The target was the bacterial endodeoxyribonuclease RusA.

Target sequence: MSMIDMIELTMPWPPRVLLPNVKSHWAVKARAVKQYREACYFQALEQGARGWTEDGLISFHLVFYPPDKRVRDDDGMISAFKHGRDGIADALKINDHRFRTTFDIAPTKGGMVKVVMRGIDA

Starting nanobody (VHH), numbered sequentially like the target rather than by an antibody scheme: QVQLQESGGGLVEAGGSLRLSCLGSGLISSFDRMGWFRQAPGKEREFVASIFISDGSTNYADSVKGRFTISRDNAKNTVYLQMSSLKPEDTAVYYCAGVRPSGSAVWGQGTQVTVSS

Modelled complex:
Amino acid sequence: MSMIDMIELTMPWPPRVLLPNVKSHWAVKARAVKQYREACYFQALEQGARGWTEDGLISFHLVFYPPDKRVRDDDGMISAFKHGRDGIADALKINDHRFRTTFDIAPTKGGMVKVVMRGIDA
Amino acid sequence: QVQLQESGGGLVEAGGSLRLSCLGSGLISSFDRMGWFRQAPGKEREFVASIFISDGSTNYADSVKGRFTISRDNAKNTVYLQMSSLKPEDTAVYYCAGVRPSGSAVWGQGTQVTVSS
């Protein structure tokens, strides 16, 4: 168990209602949070994410591929994706406080979030 | 809100076959893809198979390739998992789930499959 784990995942783009500045009824937002977390859980499992064997911190690098050319707040995108991170953590059976998040925003269209995870000592 | 209901689970001897069904309360054509997952007692939930609803393309876990087949019937609003050459290690609760293009998911309640030696 001395090998460094690296996992690459592709997640769906977070729904707009998850952005922190979007006004919505609390029940609508709560449902969207749950559903997006479960979607990211589905896709993590489908892509082979399960079990993380190392202790310590995990580099959690995000690349956002926006679905259109709308101007977007990067803090908002990261905040909305927190719920997807929770779904990935569910699949790996780890506590999300272990994640150290970094990000880039790609200029290309696509409407997805690429996630690269590796142990910090890598 | 769409709900998913699994059926077809049960007790079967090793080497046998079962077909699981996943019926949606709303149109399954609203999903981008649907899949089957399983969880044995004390173990992590794992991916079994998925199908893209629009074009029917499929994906399988290595442990089930050649033994399990996922299919859909949009007219019956149902996704199936045909399981054959069953082994005791296939014993689990099997869950159906779907993901929409909007990035939302729905999960069923599960059906028990038990494979006796």

All structures and changes in binding described here were computed predictions, and none was measured experimentally.

## Variant 1: R33Q+G35N+A97V+G98L

In the starting nanobody, the first parent, R33 of CDR1 lay against target F42, Q43 and E46, with a hydrogen bond to Q43 and a salt bridge to E46. Binder A97 in CDR3 rested on target F42, which G35 (CDR1) and G98 (CDR3) only grazed.

The four substitutions gave a large predicted loss, and the parent was kept. The variant could not be placed reliably on the target. Removing the positive charge and enlarging three small residues around one phenylalanine could each have done harm, but their effects could not be separated.

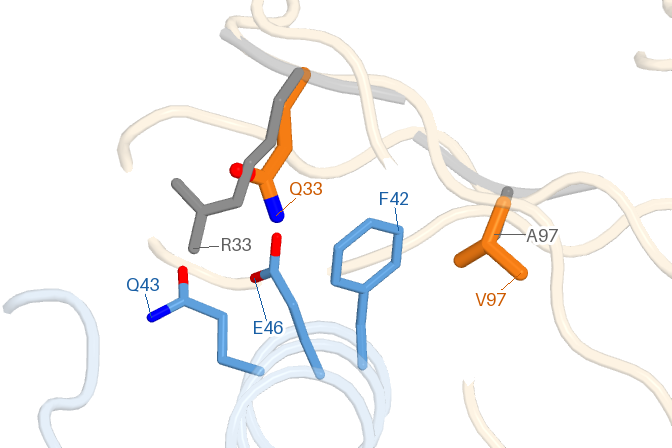
R33Q and A97V laid onto the parent's pose near target F42, Q43 and E46, with old side chains in gray, new ones in orange and target residues in blue. The close-ups each come from a single predicted structure, whose polar contacts are dashed; the text follows the consensus of the predictions, so the two can differ.

## Variant 2: S102W

Binder S102, in CDR3, made only faint contact with W13 and P15 in a target loop.

Tryptophan brought a predicted gain, and this variant became the parent. W102 touched the same residues just as lightly. A large aromatic ring could suit such nonpolar neighbors, but the contacts did not explain the improvement.

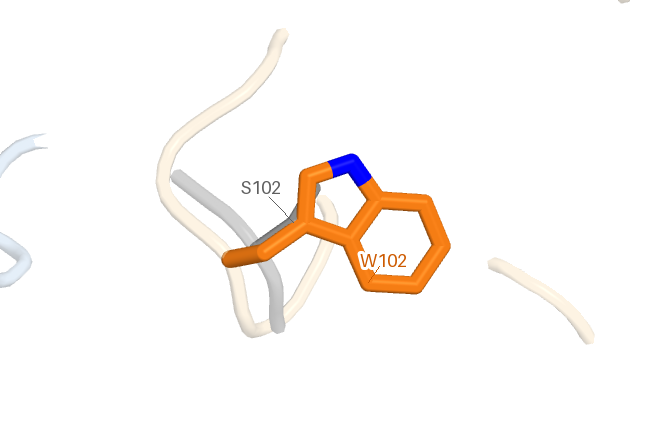
S102W, with no target residue close enough to be drawn.

## Variant 3: G98N

Binder G98 sat in CDR3 at the fringe of target F42.

Asparagine here was expected to hurt badly and was dropped. N98 found no steady partner, while binder R33 lost its packing against target Q43 and E46, and binder V99 came away from target A39. Glycine may have allowed a backbone shape or a tight fit on which the neighboring contacts depended.

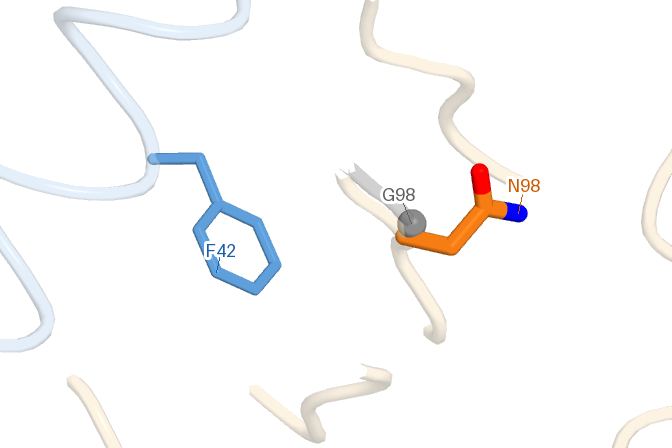
G98N beside target F42.

## Variant 4: A105Q

Binder A105, in CDR3, formed a backbone-to-backbone hydrogen bond with target Q35 and nestled against E38 and A39 on the same helix.

The result was a large predicted loss, so alanine stayed. No dependable binding arrangement emerged. With the two backbones close enough to bond, there was probably room for a methyl group but little more.

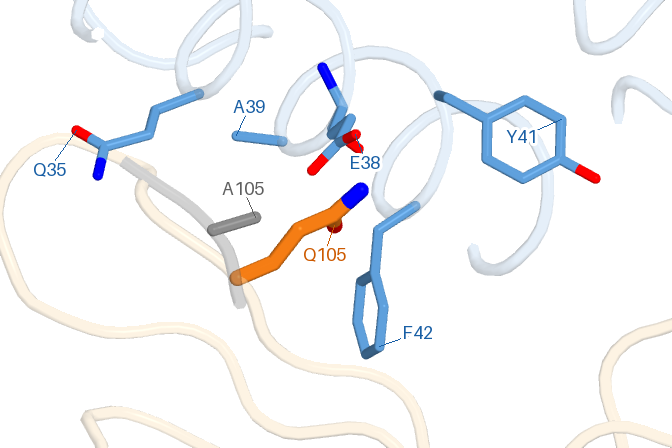
A105Q with target Q35, E38, A39, Y41 and F42.

## Variant 5: S104R

Binder S104, also in CDR3, leaned on target Q35 and hydrogen-bonded to it.

Predicted binding was essentially unchanged, and the parent was retained. R104 still touched target Q35, though without the hydrogen bond. Binder W102 gained contact with target W13 and P67, while binder R33 lost packing on target E46 and binder E44 lost a hydrogen bond to the backbone of target G51. These changes may have offset one another, and the position evidently had room for a long side chain.

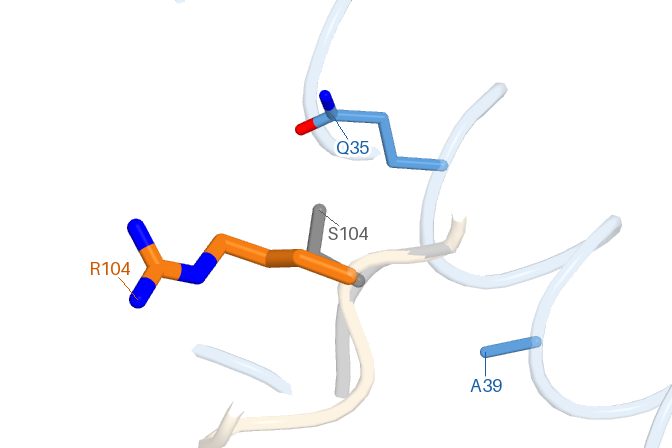
S104R near target Q35 and A39.

## Variant 6: S50D+G103K

Binder S50, in CDR2, hydrogen-bonded to target E46. G103, in CDR3, lay lightly against target P12, W13, P15, Q35, Y36 and A39.

This pair was expected to hurt severely and was not kept. The model found no convincing complex. Aspartate would have set a negative charge beside the target's glutamate, and lysine would have needed space in a closely surrounded spot, so either could have been responsible.

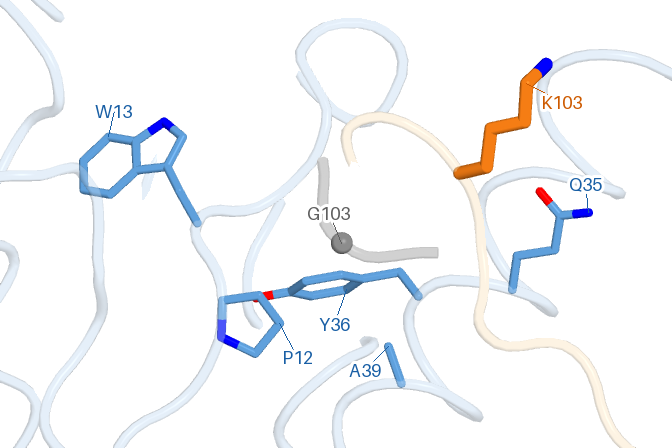
G103K laid onto the parent's pose among target P12, W13, Q35, Y36 and A39.

## Variant 7: G35A+S50A+A97P+S104N

Binder G35 skimmed target F42 and A97 sat against it. Binder S50 and S104 hydrogen-bonded to target E46 and Q35, respectively.

A large predicted loss followed, leaving the parent in place. The variant's position on the target was too uncertain to assign contacts. Alanine at 50 could not supply the bond to E46, and proline may have distorted the strand entering CDR3, but no single substitution could be blamed.

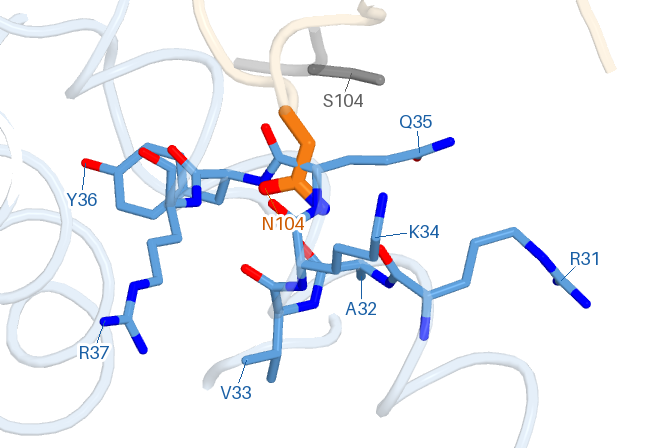
S104N laid onto the parent's pose beside target residues R31 through R37, including Q35.

## Variant 8: R33P+S104Y

Binder R33 spanned target F42, Q43 and E46 and formed a salt bridge with E46. Binder S104 touched target Q35 and hydrogen-bonded to it.

Together the substitutions were expected to hurt greatly, and both were discarded. P33 reached only target F42, while Y104 spread over target P15, A32 and Q35. Binder N59 gained a hydrogen bond to the backbone of target E46, but the framework lost its links from binder E44, R45 and E46 to target G51, L45 and R50, respectively. Since position 104 had accepted arginine, proline at 33 and the missing salt bridge were the likelier cause, though this was not tested alone.

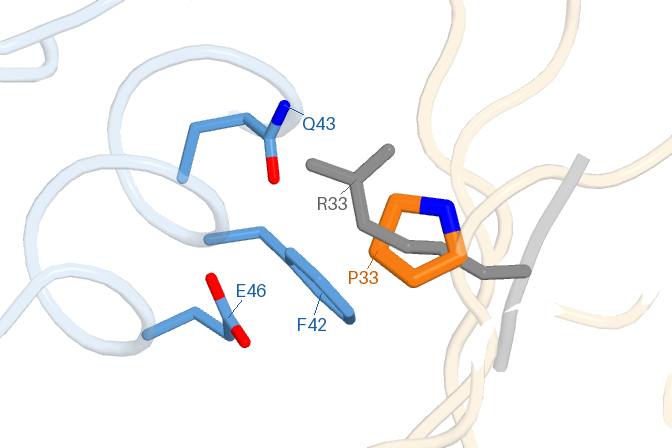
R33P with target F42, Q43 and E46.

## Variant 9: S50F

The small hydroxyl side chain of binder S50 donated a hydrogen bond to target E46.

Phenylalanine produced a large predicted loss and was rejected. No trustworthy pose was obtained. The ring could not replace the hydrogen bond and probably crowded the carboxylate, which suggested that this site favored a small donor.

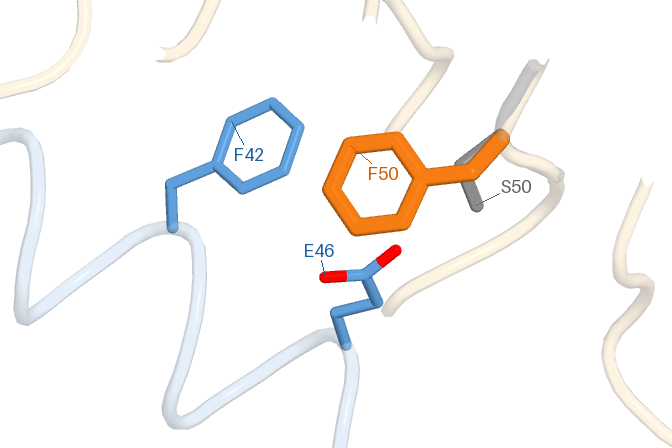
S50F laid onto the parent's pose near target F42 and E46.

## Variant 10: A105Y

Binder A105 fitted against target E38 and A39, with its backbone bonded to that of target Q35.

The predicted loss with tyrosine was large, and the parent stood. The nanobody shifted, and Y105 lay farther along the helix against target A39, F42 and E46, hydrogen-bonding to E46 and the backbone of Q43. Binder F37 picked up contact with target E46, but the backbone bond to target Q35 disappeared and binder R33 no longer packed against target F42, Q43 or E46. As with glutamine, the side chain seemed too big for the original site, and its new contacts did not make up for those displaced.

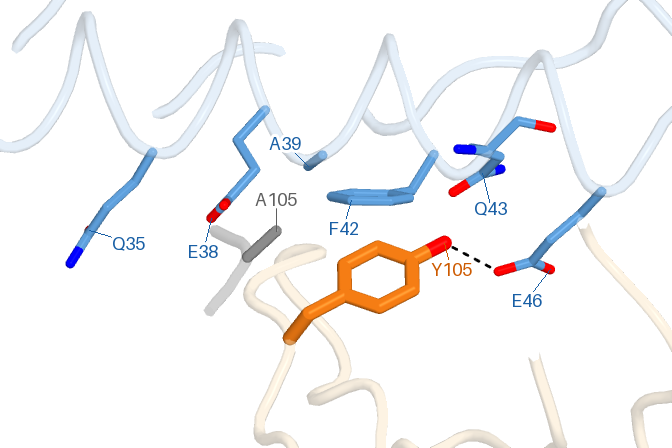
A105Y with target Q35, E38, A39, F42, Q43 and E46.

## Variant 11: R33K+W102P

Binder R33 contacted target F42, Q43 and E46, pairing its charge with E46. Binder W102 only brushed target W13 and P15.

The combination was expected to help and became the new parent. K33 kept the salt bridge and the contact with target F42, and it hydrogen-bonded to target Q43. P102 settled against target P15. Lysine preserved the charge that suited E46, while proline offered a compact nonpolar surface and may have stiffened CDR3. The share due to each was unknown.

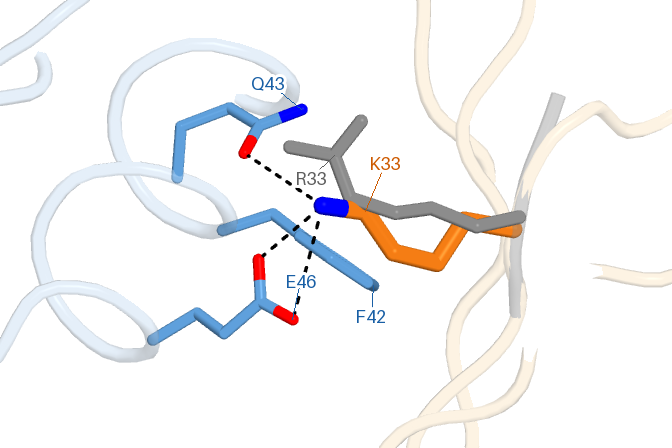
R33K with target F42, Q43 and E46.

## Variant 12: G35Q

Binder G35, at the end of CDR1, had only slight contact with target F42.

On this parent, glutamine caused a large predicted loss and was not adopted. The complex could not be modelled with confidence. The added side chain may have lacked room among the surrounding residues as they were then arranged.

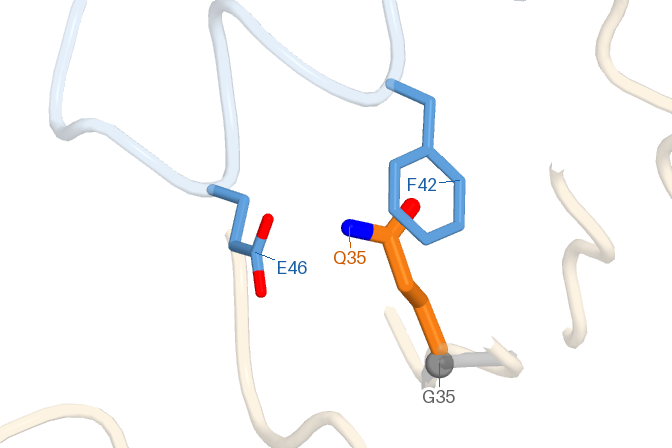
G35Q laid onto the parent's pose near target F42 and E46.

## Variant 13: D32E+K33R+I53L+V99P

Binder D32 (CDR1) and I53 (CDR2) had no lasting target contacts. K33 lay against target F42, hydrogen-bonded to Q43 and formed a salt bridge with E46, while V99 in CDR3 covered target A39 and F42.

This set was expected to hurt considerably, so the parent was unchanged. The nanobody took a different pose, in which R33 lay against target E38, Y41 and F42 and formed salt bridges with E38 and D90, but also approached the like-charged K93. E32 paired with target K93 while sitting near the negative D90. L53 remained out of contact, and P99 just reached target Y41 and L45. Arginine at 33 had suited the earlier pose, so proline reshaping CDR3 was a plausible, though unproven, cause.

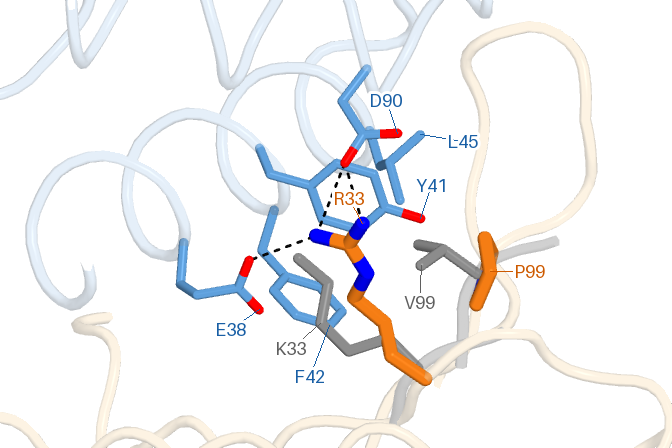
K33R and V99P, with the parent laid onto the new pose, near target E38, Y41, F42, L45 and D90.

## Variant 14: M34V+G35Q+F52R+V99L

Binder M34 and G35 in CDR1 both grazed target F42. F52 in CDR2 had no steady partner, and V99 rested on target A39 and F42.

The outcome was a predicted gain, and all four substitutions passed into the new parent. Binder Q35 hydrogen-bonded to target Q43 and E46, and L99 moved to target P12. V34 and R52 made no stable target contact. Elsewhere, binder N59 gained a hydrogen bond to target E46, W107 gained one to target E38, and A105 reached target F42. Binder K33 lost its packing on target F42, as did binder R45 and W107 on target Y41.

G35Q alone had been a large predicted loss, so its effect depended on the accompanying substitutions. Leucine's move away from target F42, or a subtle change from V34, may have made room for the glutamine amide to reach its polar partners.

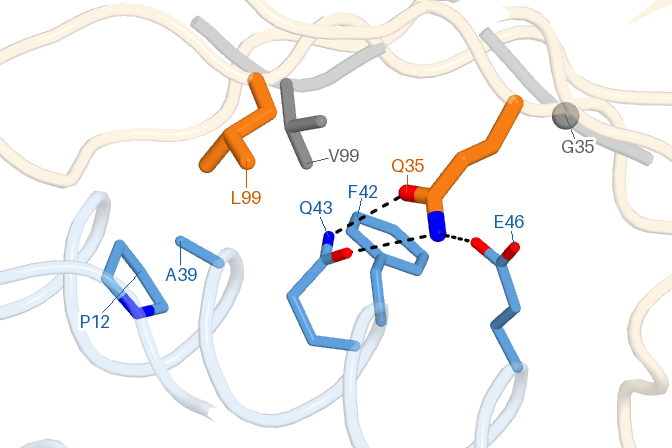
V99L and G35Q with target P12, A39, F42, Q43 and E46.

## Variant 15: S50Y+S104V

Binder S50 hydrogen-bonded to target E46, and binder S104 lay against target Q35.

These substitutions were expected to hurt and were not carried forward. Y50 touched target E46 without bonding to it, while V104 kept the contact with target Q35. Binder N59 also lost its bond to target E46, and L99 swung from target P12 to Q43. Tyrosine probably disrupted the donors around the glutamate, consistent with the predicted loss for S50F, although valine could have contributed.

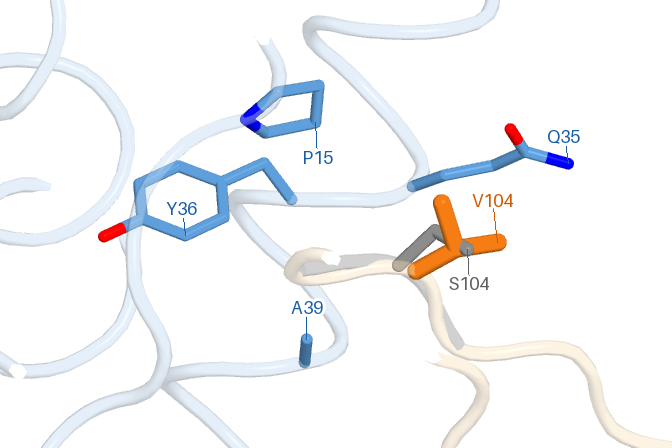
S104V near target P15, Q35, Y36 and A39.

## Variant 16: S104T

In the parent, binder S104 contacted only target Q35.

Threonine made no appreciable difference to predicted binding, and serine was kept. T104 made the same contact, its extra methyl group apparently finding neither an obstacle nor a new partner.

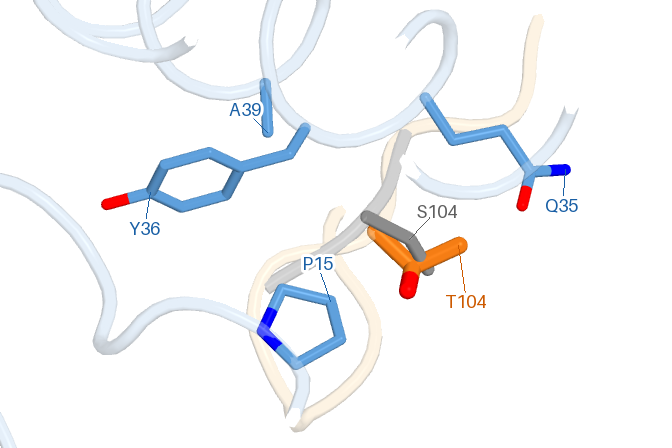
S104T near target P15, Q35, Y36 and A39.

## Variant 17: L99F

Binder L99 made a nonpolar contact with target P12.

Phenylalanine led to a predicted loss, so leucine remained. F99 touched both target P12 and A39, but binder W107 lost its packing against target E38. The larger, rigid ring may have nudged CDR3 and the following strand out of their best fit.

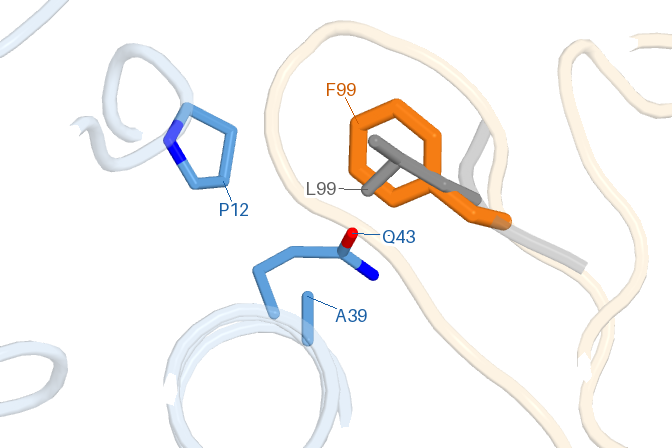
L99F with target P12, A39 and Q43.

## Final design

The best design was variant 14, which differed from the start by R33K+M34V+G35Q+F52R+V99L+S102P. It showed a large predicted gain over the starting nanobody, with a confidently modelled interface.

Final sequence: QVQLQESGGGLVEAGGSLRLSCLGSGLISSFDKVQWFRQAPGKEREFVASIRISDGSTNYADSVKGRFTISRDNAKNTVYLQMSSLKPEDTAVYYCAGLRPPGSAVWGQGTQVTVSS

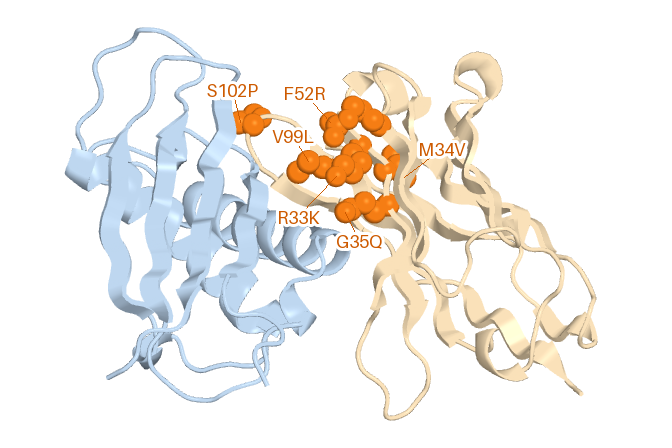
The whole final complex, with the target in pale blue, the binder in pale orange and side chains that differ from the start as orange spheres.

## What the predictions favored

The predictions favored a binder lying along the target helix from Q35 to E46. Target E46 was best met by a positive side chain at binder 33, lysine or arginine, and by hydrogen-bond donors at S50, N59 and Q35. Binder K33 and Q35 also bonded to target Q43, but glutamine at 35 was favorable only in the company of V34, R52 and L99.

Target F42 drew nonpolar cover from binder F37, A97, A105 and W107. The framework mattered beyond that patch too: binder W107 hydrogen-bonded to target E38, R45 bonded to target Y41 and R50, F47 lay against target E46, and E44 formed a salt bridge with target R50.

In CDR3, the predictions favored small residues where the chains came close. Binder A105 and G103 made backbone hydrogen bonds to target Q35 and W13, and glycine was preferred at 98. The target's P12 and P15 were matched by moderate nonpolar side chains, binder L99 and P102. Position 104 accepted serine, threonine or arginine with little predicted difference.

The predictions argued against bulk at binder 105, asparagine at 98, and aromatic rings at 50 or 99. Every variant that removed the charge at 33, replaced S50, or put proline at 97 or 99 was also a predicted loss, although most of those carried other substitutions. New contacts were not expected to help when they displaced the network around target E46 or the close fit of CDR3.